The target is a rhodanese-like domain-containing protein from Gammaproteobacteria.

Target sequence: MSVNWISPAQFSELNLSLKNDILCLDIRSEQEHQLSHIPGSCLVTPHNIAHVRAESLLVYCQSGIRTERLSQTLENLQNKQIYLLEGGLDAWKAKGMKTQG

Starting minibinder sequence: DSSATMILYDANDNVIDSVELPSIKYFRRATRKLAKKAGVRLVAANANFVARLEDGRLLFSWAVKFVDKNGNKAFADGQITVPASDSEIEDD

Predicted complex (target, then binder):
């Protein structure tokens, strides 16, 4: 089990099979999610990350600060591969990647 | 009162300290005040407009990262609703 930072560029370069197995989790508020989010990502509270059934996760917030706050707690989760989006949705948008909202 | 409390947490979610954030307008000032009060160094700060509410008020989210004297990380984050007149964050 591990928690690793991943940039938008690194994520986009992942093998398609691996990308399709990664569930994207948005830990921001509902209002932030509705304004703009990664297509297909699920809005979750930080407390509920442990209860998500997917074993490979991409967790993000706006800038990466809120996910960094959670990183030590997330390292305690068993049987999960967790990626933290480096620079958050801001970096995702700056790289020109698609958003929904 | 539309103020928020900027609460500083350590990496284990224990409360370390807090300051009042009377409006997002004063976000940078409040961040510096918290750093000084808690004896921590500011590393990163971000505040974003989120939405205009039905009554015309504005919703912002914000997050801040600090490092304490021992090199440990500390964080504050939250949301605040402000009047439309407070749409711009003051510089230092």
């Amino acid at each position: 089990m591990s928690v690793n930072w991943i940039s938008p560029a690194q994520f986009s370069e992942l093998n398609l099979s691996l990308k399709n197995d990664i569930l994207c989790l948005d830990i921001r508020s509902e209002q932030e999610h509705q304004l703009s989010h990664i297509p297909g990502s699920c809005l979750v509270t930080p407390h509920n990350i442990a209860h998500v059934r997917a074993e490979s996760l991409l967790v993000y917030c706006q800038s990466g600060i809120r996910t960094e706050r959670l990183s030590q707690t997330l390292e305690n989760l068993q049987n999960k591969q967790i990626y933290l989006l480096e620079g958050g949705l801001d970096a995702w948008k700056a790289k020109g990647m698609k958003t929904q909202g | 009162d539309s103020s928020a409390t900027m609460i500083l947490y350590d990496a284990n979610d224990n409360v370390i300290d807090s300051v009042e954030l009377p409006s997002i307008k004063y976000f940078r000032r409040a961040t510096r005040k918290l750093a000084k009060k808690a004896g921590v160094r500011l590393v990163a700060a971000n505040a974003n407009f989120v939405a205009r509410l039905e009554d015309g008020r504005l919703l912002f989210s914000w997050a801040v990262k600090f490092v304490d004297k021992n090199g440990n990380k500390a964080f504050a984050d939250g949301q605040i609703t402000v009047p439309a007149s407070d749409s711009e964050i003051e510089d230092d």

All structures and binding effects described here are computed predictions, not measurements.

## Candidate 1: D77N

The predicted effect of D77N is strongly negative. Asp77, on the binder's fifth strand, rests against target Arg66 and forms a salt bridge with Arg69, whereas the Asn version yields no reliable complex. Asn keeps the size but loses the charge, which suggests that these arginines need an acidic partner.

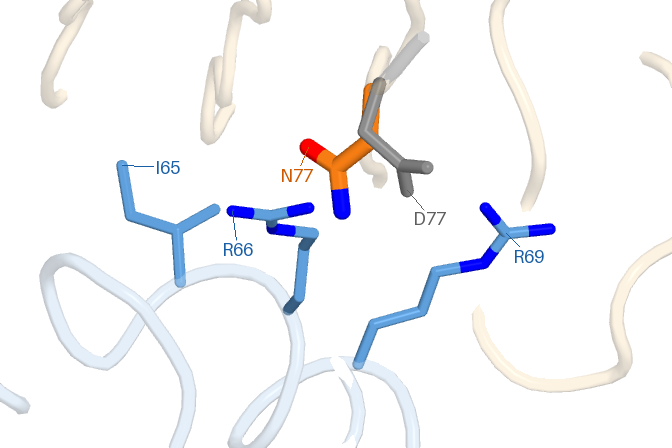
D77N on the earlier design's pose, with the old side chain gray, the new one orange and target Ile65, Arg66 and Arg69 blue. Dashes in these pictures mark polar contacts in a single prediction; the text counts only contacts that most of the models share.

## Candidate 2: K65Y

K65Y has a strongly negative predicted effect. The binder's Lys65, on strand four, lies along target Glu68 and pairs with its charge. With Tyr the binder cannot be placed confidently, perhaps because a bulky neutral ring cannot replace that salt bridge.

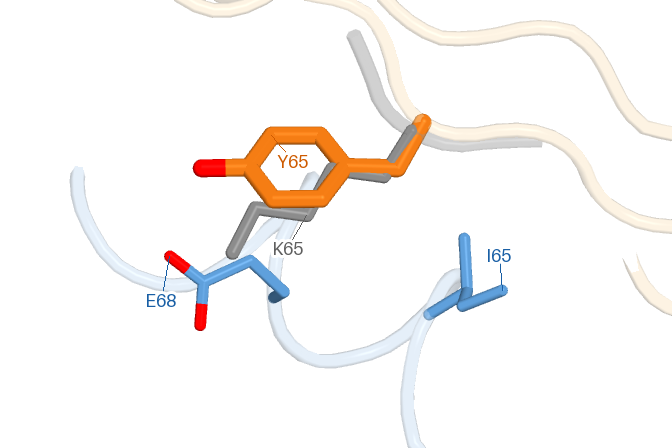
K65Y beside target Ile65 and Glu68.

## Candidate 3: A63S

For A63S, the predicted effect is sharply negative. The binder's Ala63, also on strand four, sits against target Ile65, and Ser leaves the binding mode uncertain. A hydroxyl may be poorly accommodated at this nonpolar contact.

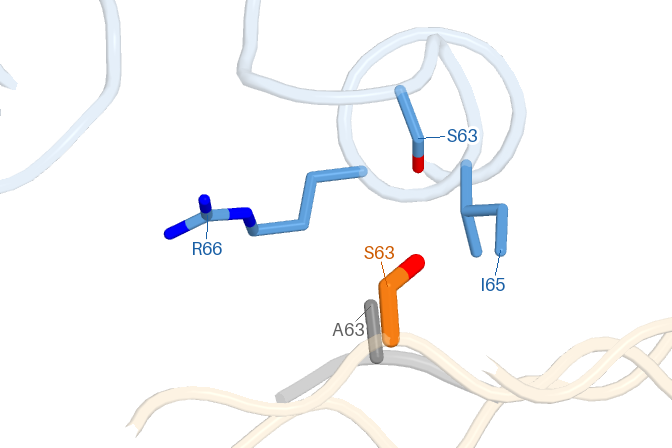
A63S on the earlier pose, near target Ser63, Ile65 and Arg66.

## Candidate 4: Y9E

The predicted effect of Y9E is positive. On the binder's first strand, Tyr9 only leans on target Arg69, while Glu forms a salt bridge with it, the likely source of the gain. Elsewhere, binder Ala44 now meets target Ile65, and binder Asn46 and Asn48 gain hydrogen bonds to target Asp90 and Glu32, respectively. Y9E enters the working design.

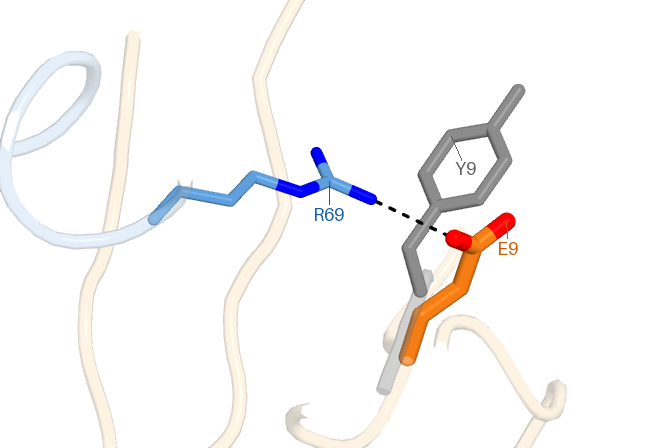
Y9E with target Arg69.

## Candidate 5: F49D + A63I

Together, F49D + A63I have a strongly negative predicted effect. Phe49, on the binder's third strand, only grazes target Leu35, while Ala63 contacts target Ile65. No dependable complex emerges after the swaps. Ile may crowd the site, or Asp may destabilize the strand, but the pair does not separate these possibilities.

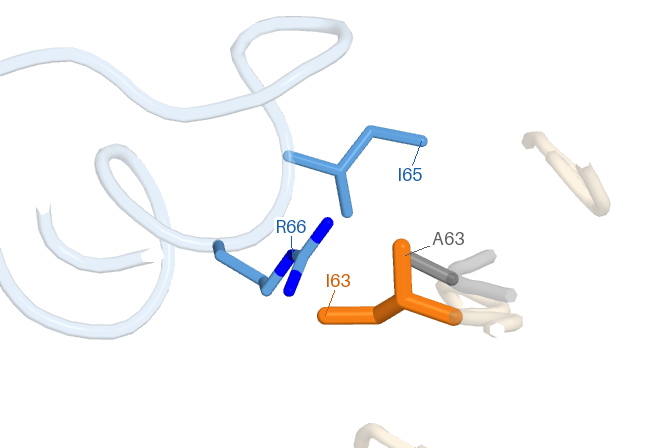
A63I near target Ile65 and Arg66.

## Candidate 6: E9I

With E9I, the predicted effect is negative. The salt bridge from binder Glu9 to target Arg69 gives way to a glancing contact. Ile is short and uncharged, so this supports the idea that Glu contributes through charge pairing.

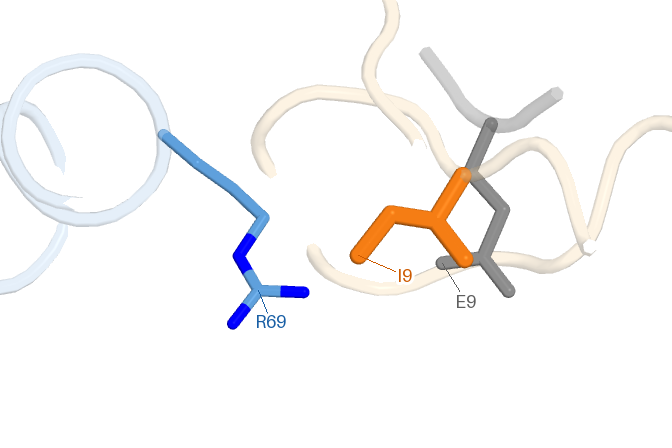
E9I with target Arg69.

## Candidate 7: D77G

D77G gives a large negative predicted effect. Gly removes the binder side chain that touches target Arg66 and pairs with Arg69, and the docking becomes uncertain. As with Asn, the lost charge is a plausible cause, and Gly may also loosen the strand.

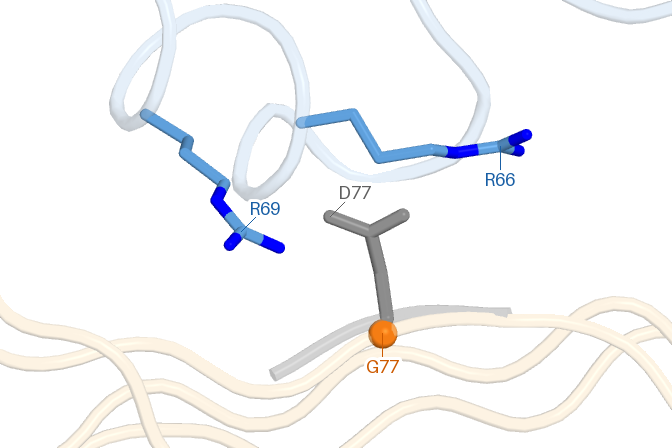
D77G on the earlier pose, beside target Arg66 and Arg69.

## Candidate 8: K65E + F75L

The predicted effect of K65E + F75L is strongly negative. Binder Lys65 pairs with target Glu68, and Phe75, on strand five, lies against target Glu68 and Arg69. The double swap has no trustworthy placement. It sets like charges together and removes a broad ring, and either change could be responsible.

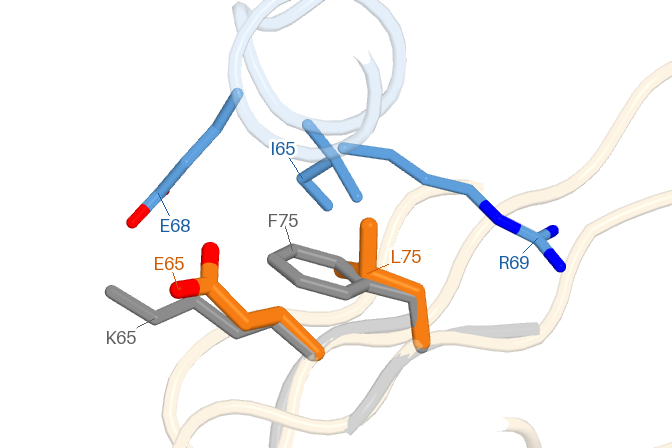
K65E + F75L on the earlier pose, with target Ile65, Glu68 and Arg69.

## Candidate 9: F75Q

For F75Q, the predicted effect is heavily negative. The binder loses the ring that covers target Glu68 and Arg69, and no convincing complex forms. Flexible, polar Gln probably cannot supply the same flat surface against these long helix side chains.

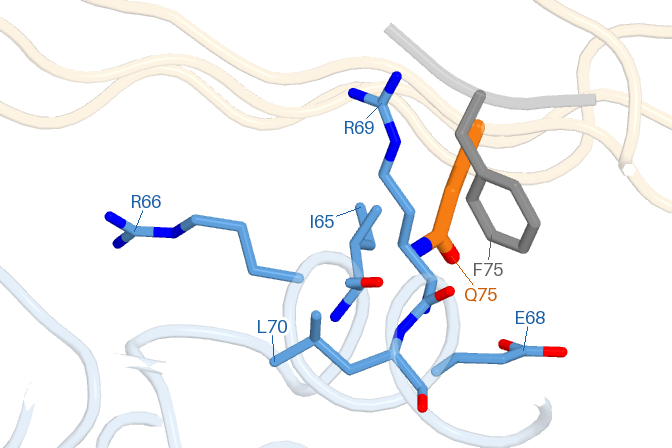
F75Q on the earlier pose, near target Ile65, Arg66, Glu68, Arg69 and Leu70.

## Candidate 10: A11R + N48H

A11R + N48H has a positive predicted effect. In a binder loop, Ala11 hardly reaches target Gln72. Arg hydrogen-bonds to target Ser71 and the backbone of Glu68 and Arg69, and it lies against Gln72, which also bonds to its backbone.

On strand three, His48 keeps Asn's hydrogen bond to target Glu32 and its contact with Gln62, while adding a hydrogen bond to Gln62. Both swaps extend the polar network, so neither can take sole credit, and both are carried forward.

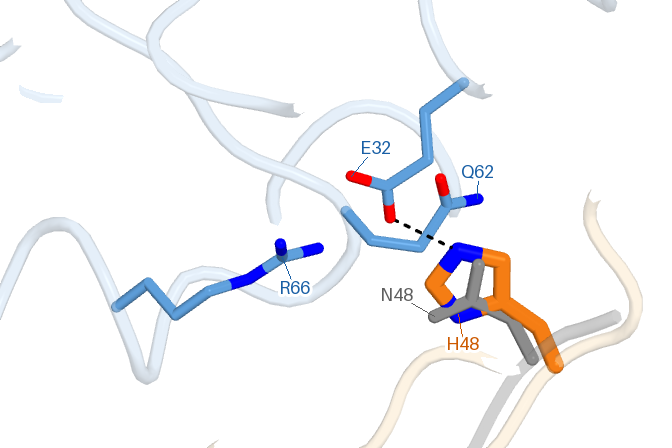
N48H among target Glu32, Gln62 and Arg66.

## Candidate 11: S61A

The predicted effect of S61A is strongly negative. Ser61, on the binder's fourth strand, hydrogen-bonds to target Glu32 and Arg66. Ala can make neither bond, and the complex is no longer confidently modelled. In this working design, the hydroxyl appears to be an important anchor.

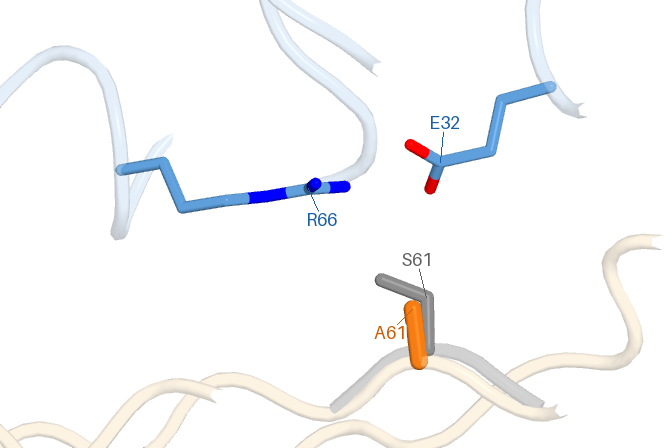
S61A on the earlier pose, with target Glu32 and Arg66.

## Candidate 12: D77N

On the updated working design, D77N again has a strongly negative predicted effect. Binder Asp77 still touches target Arg66 and pairs with Arg69, and Asn again leaves the placement unresolved. Even with Glu9 also engaging Arg69, this charge seems to be needed.

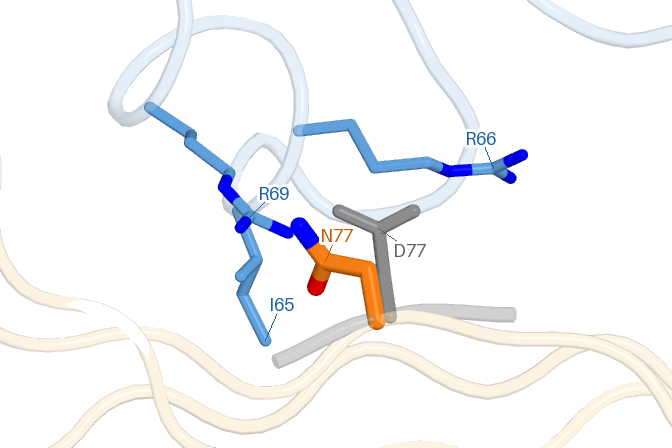
D77N on the earlier pose, beside target Ile65, Arg66 and Arg69.

## Candidate 13: A51Q

With A51Q, the predicted effect is positive. Ala51, on the binder's third strand, has no consistent contact with the target, while the longer Gln settles against target Gln31. The benefit probably comes from added contact surface. The working design takes on Gln51.

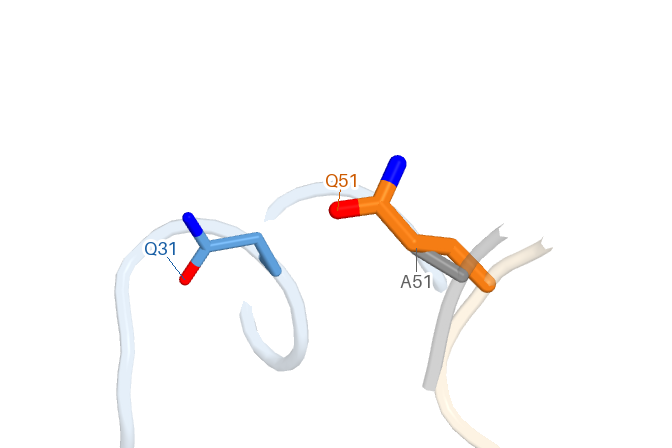
A51Q with target Gln31.

## Candidate 14: E9D

E9D produces a large negative predicted effect. Binder Glu9's salt bridge to target Arg69 disappears, and Asp merely brushes target Gln100 as the binder shifts position. Binder Arg11 also loses its hydrogen bond to the target's Glu68 backbone and its contacts with Gln72. Asp retains the charge but is one carbon shorter, so reach appears to matter too.

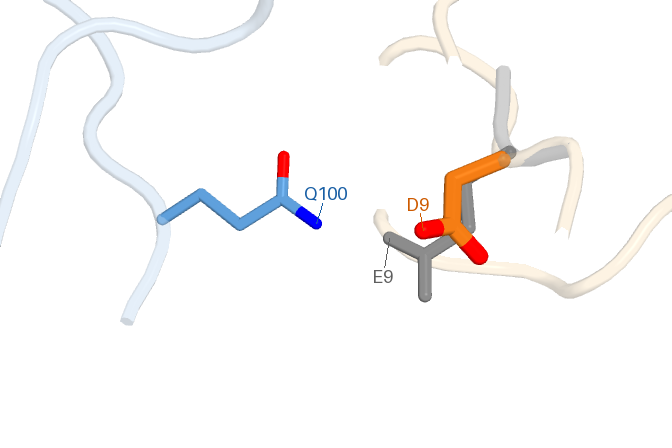
E9D with target Gln100, the old binder laid onto the new pose.

## Candidate 15: N46H + S61A

The predicted effect of N46H + S61A is positive. On the binder's third strand, His46 preserves Asn's contact with target Ser63 and hydrogen bond to Asp90, and additionally rests against Gln62. Ala61 gives up the hydrogen bonds to target Glu32 and Arg66 and only skims them.

S61A alone was strongly unfavorable earlier, so the serine's value evidently depends on its surroundings. His46 may compensate, but it is never tried alone, and Gln51 has also arrived since. Both swaps join the working design.

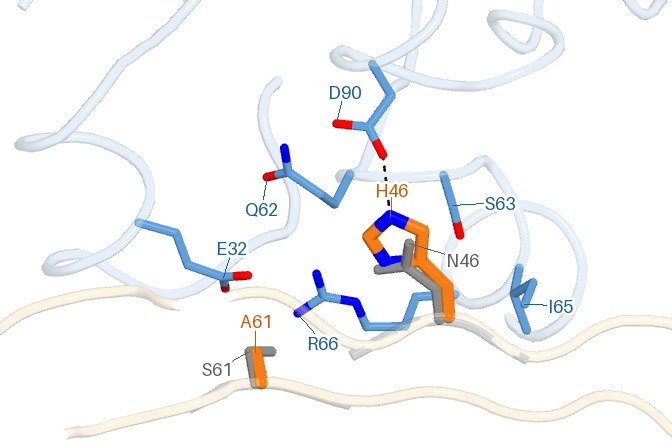
N46H + S61A among target Glu32, Gln62, Ser63, Ile65, Arg66 and Asp90.

## Candidate 16: F75Y

For F75Y, the predicted effect is negative. Binder Phe75 now contacts target Ile65 as well as Glu68 and Arg69. Tyr keeps the latter two and adds a hydrogen bond to Glu68, but loses Ile65. That nonpolar contact may be worth more than the new bond.

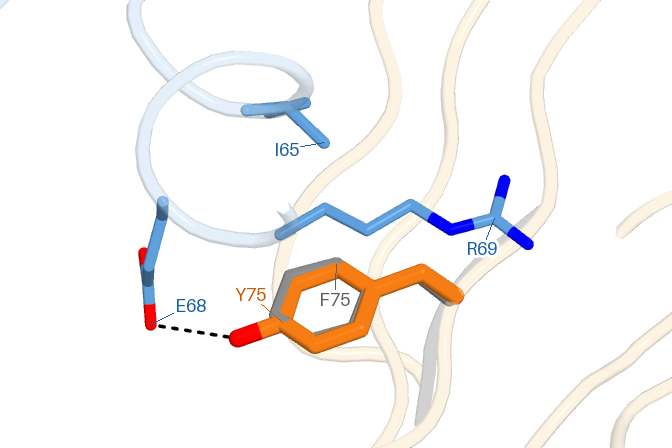
F75Y against target Ile65, Glu68 and Arg69.

## Candidate 17: F75L

On its own, F75L has a strongly negative predicted effect. Binder Phe75 spans target Ile65, Glu68 and Arg69, while Leu gives no credible bound arrangement. Alongside the Gln and Tyr results, this suggests that the site needs a flat aromatic ring and that hydrophobicity alone is insufficient.

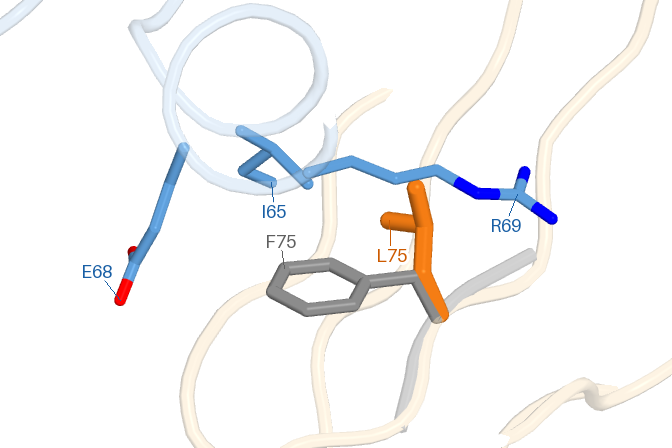
F75L on the earlier pose, with target Ile65, Glu68 and Arg69.

## The final design and what the target favors

The best design carries Y9E + A11R + N46H + N48H + A51Q + S61A. Its predicted binding is far better than the starting design's, and its interface is modelled with confidence.

Final sequence: DSSATMILEDRNDNVIDSVELPSIKYFRRATRKLAKKAGVRLVAAHAHFVQRLEDGRLLFAWAVKFVDKNGNKAFADGQITVPASDSEIEDD

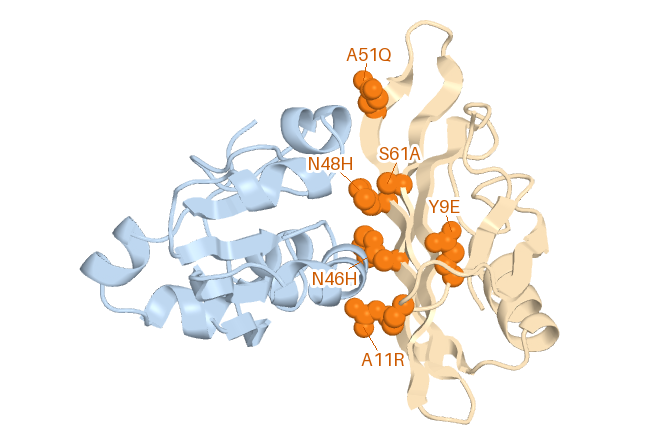
The final complex, with the target pale blue, the binder pale orange and side chains changed from the start as orange spheres.

The predictions favor complementary charges along the target helix bearing Arg66, Glu68 and Arg69. Target Arg69 is best served by binder Asp77 and the longer Glu9, while target Glu68 pairs with binder Lys65 and Lys73. Beside these, target Ile65 meets a nonpolar patch of binder Ala44, Ala63 and Phe75.

Around this core, the predictions favor polar side chains with reach. Binder Arg11 engages the helix through to target Gln72, and His46 and His48 flank target Gln62 while bonding to Asp90 and Glu32, though each of these three was introduced with another swap. Binder Val50 and Gln51 cover target Gln31, and Gln79 bonds to target Ser29. Ala44, Val50, Lys73 and Gln79 were never varied, so their roles rest on modelled contacts alone.

On the binder, the predictions argue against neutralizing Asp77, shortening Glu9 or removing its charge, putting Tyr at 65 or Ser at 63, and replacing Phe75, even with Tyr. They support Ala61 only in the setting that includes His46 and Gln51.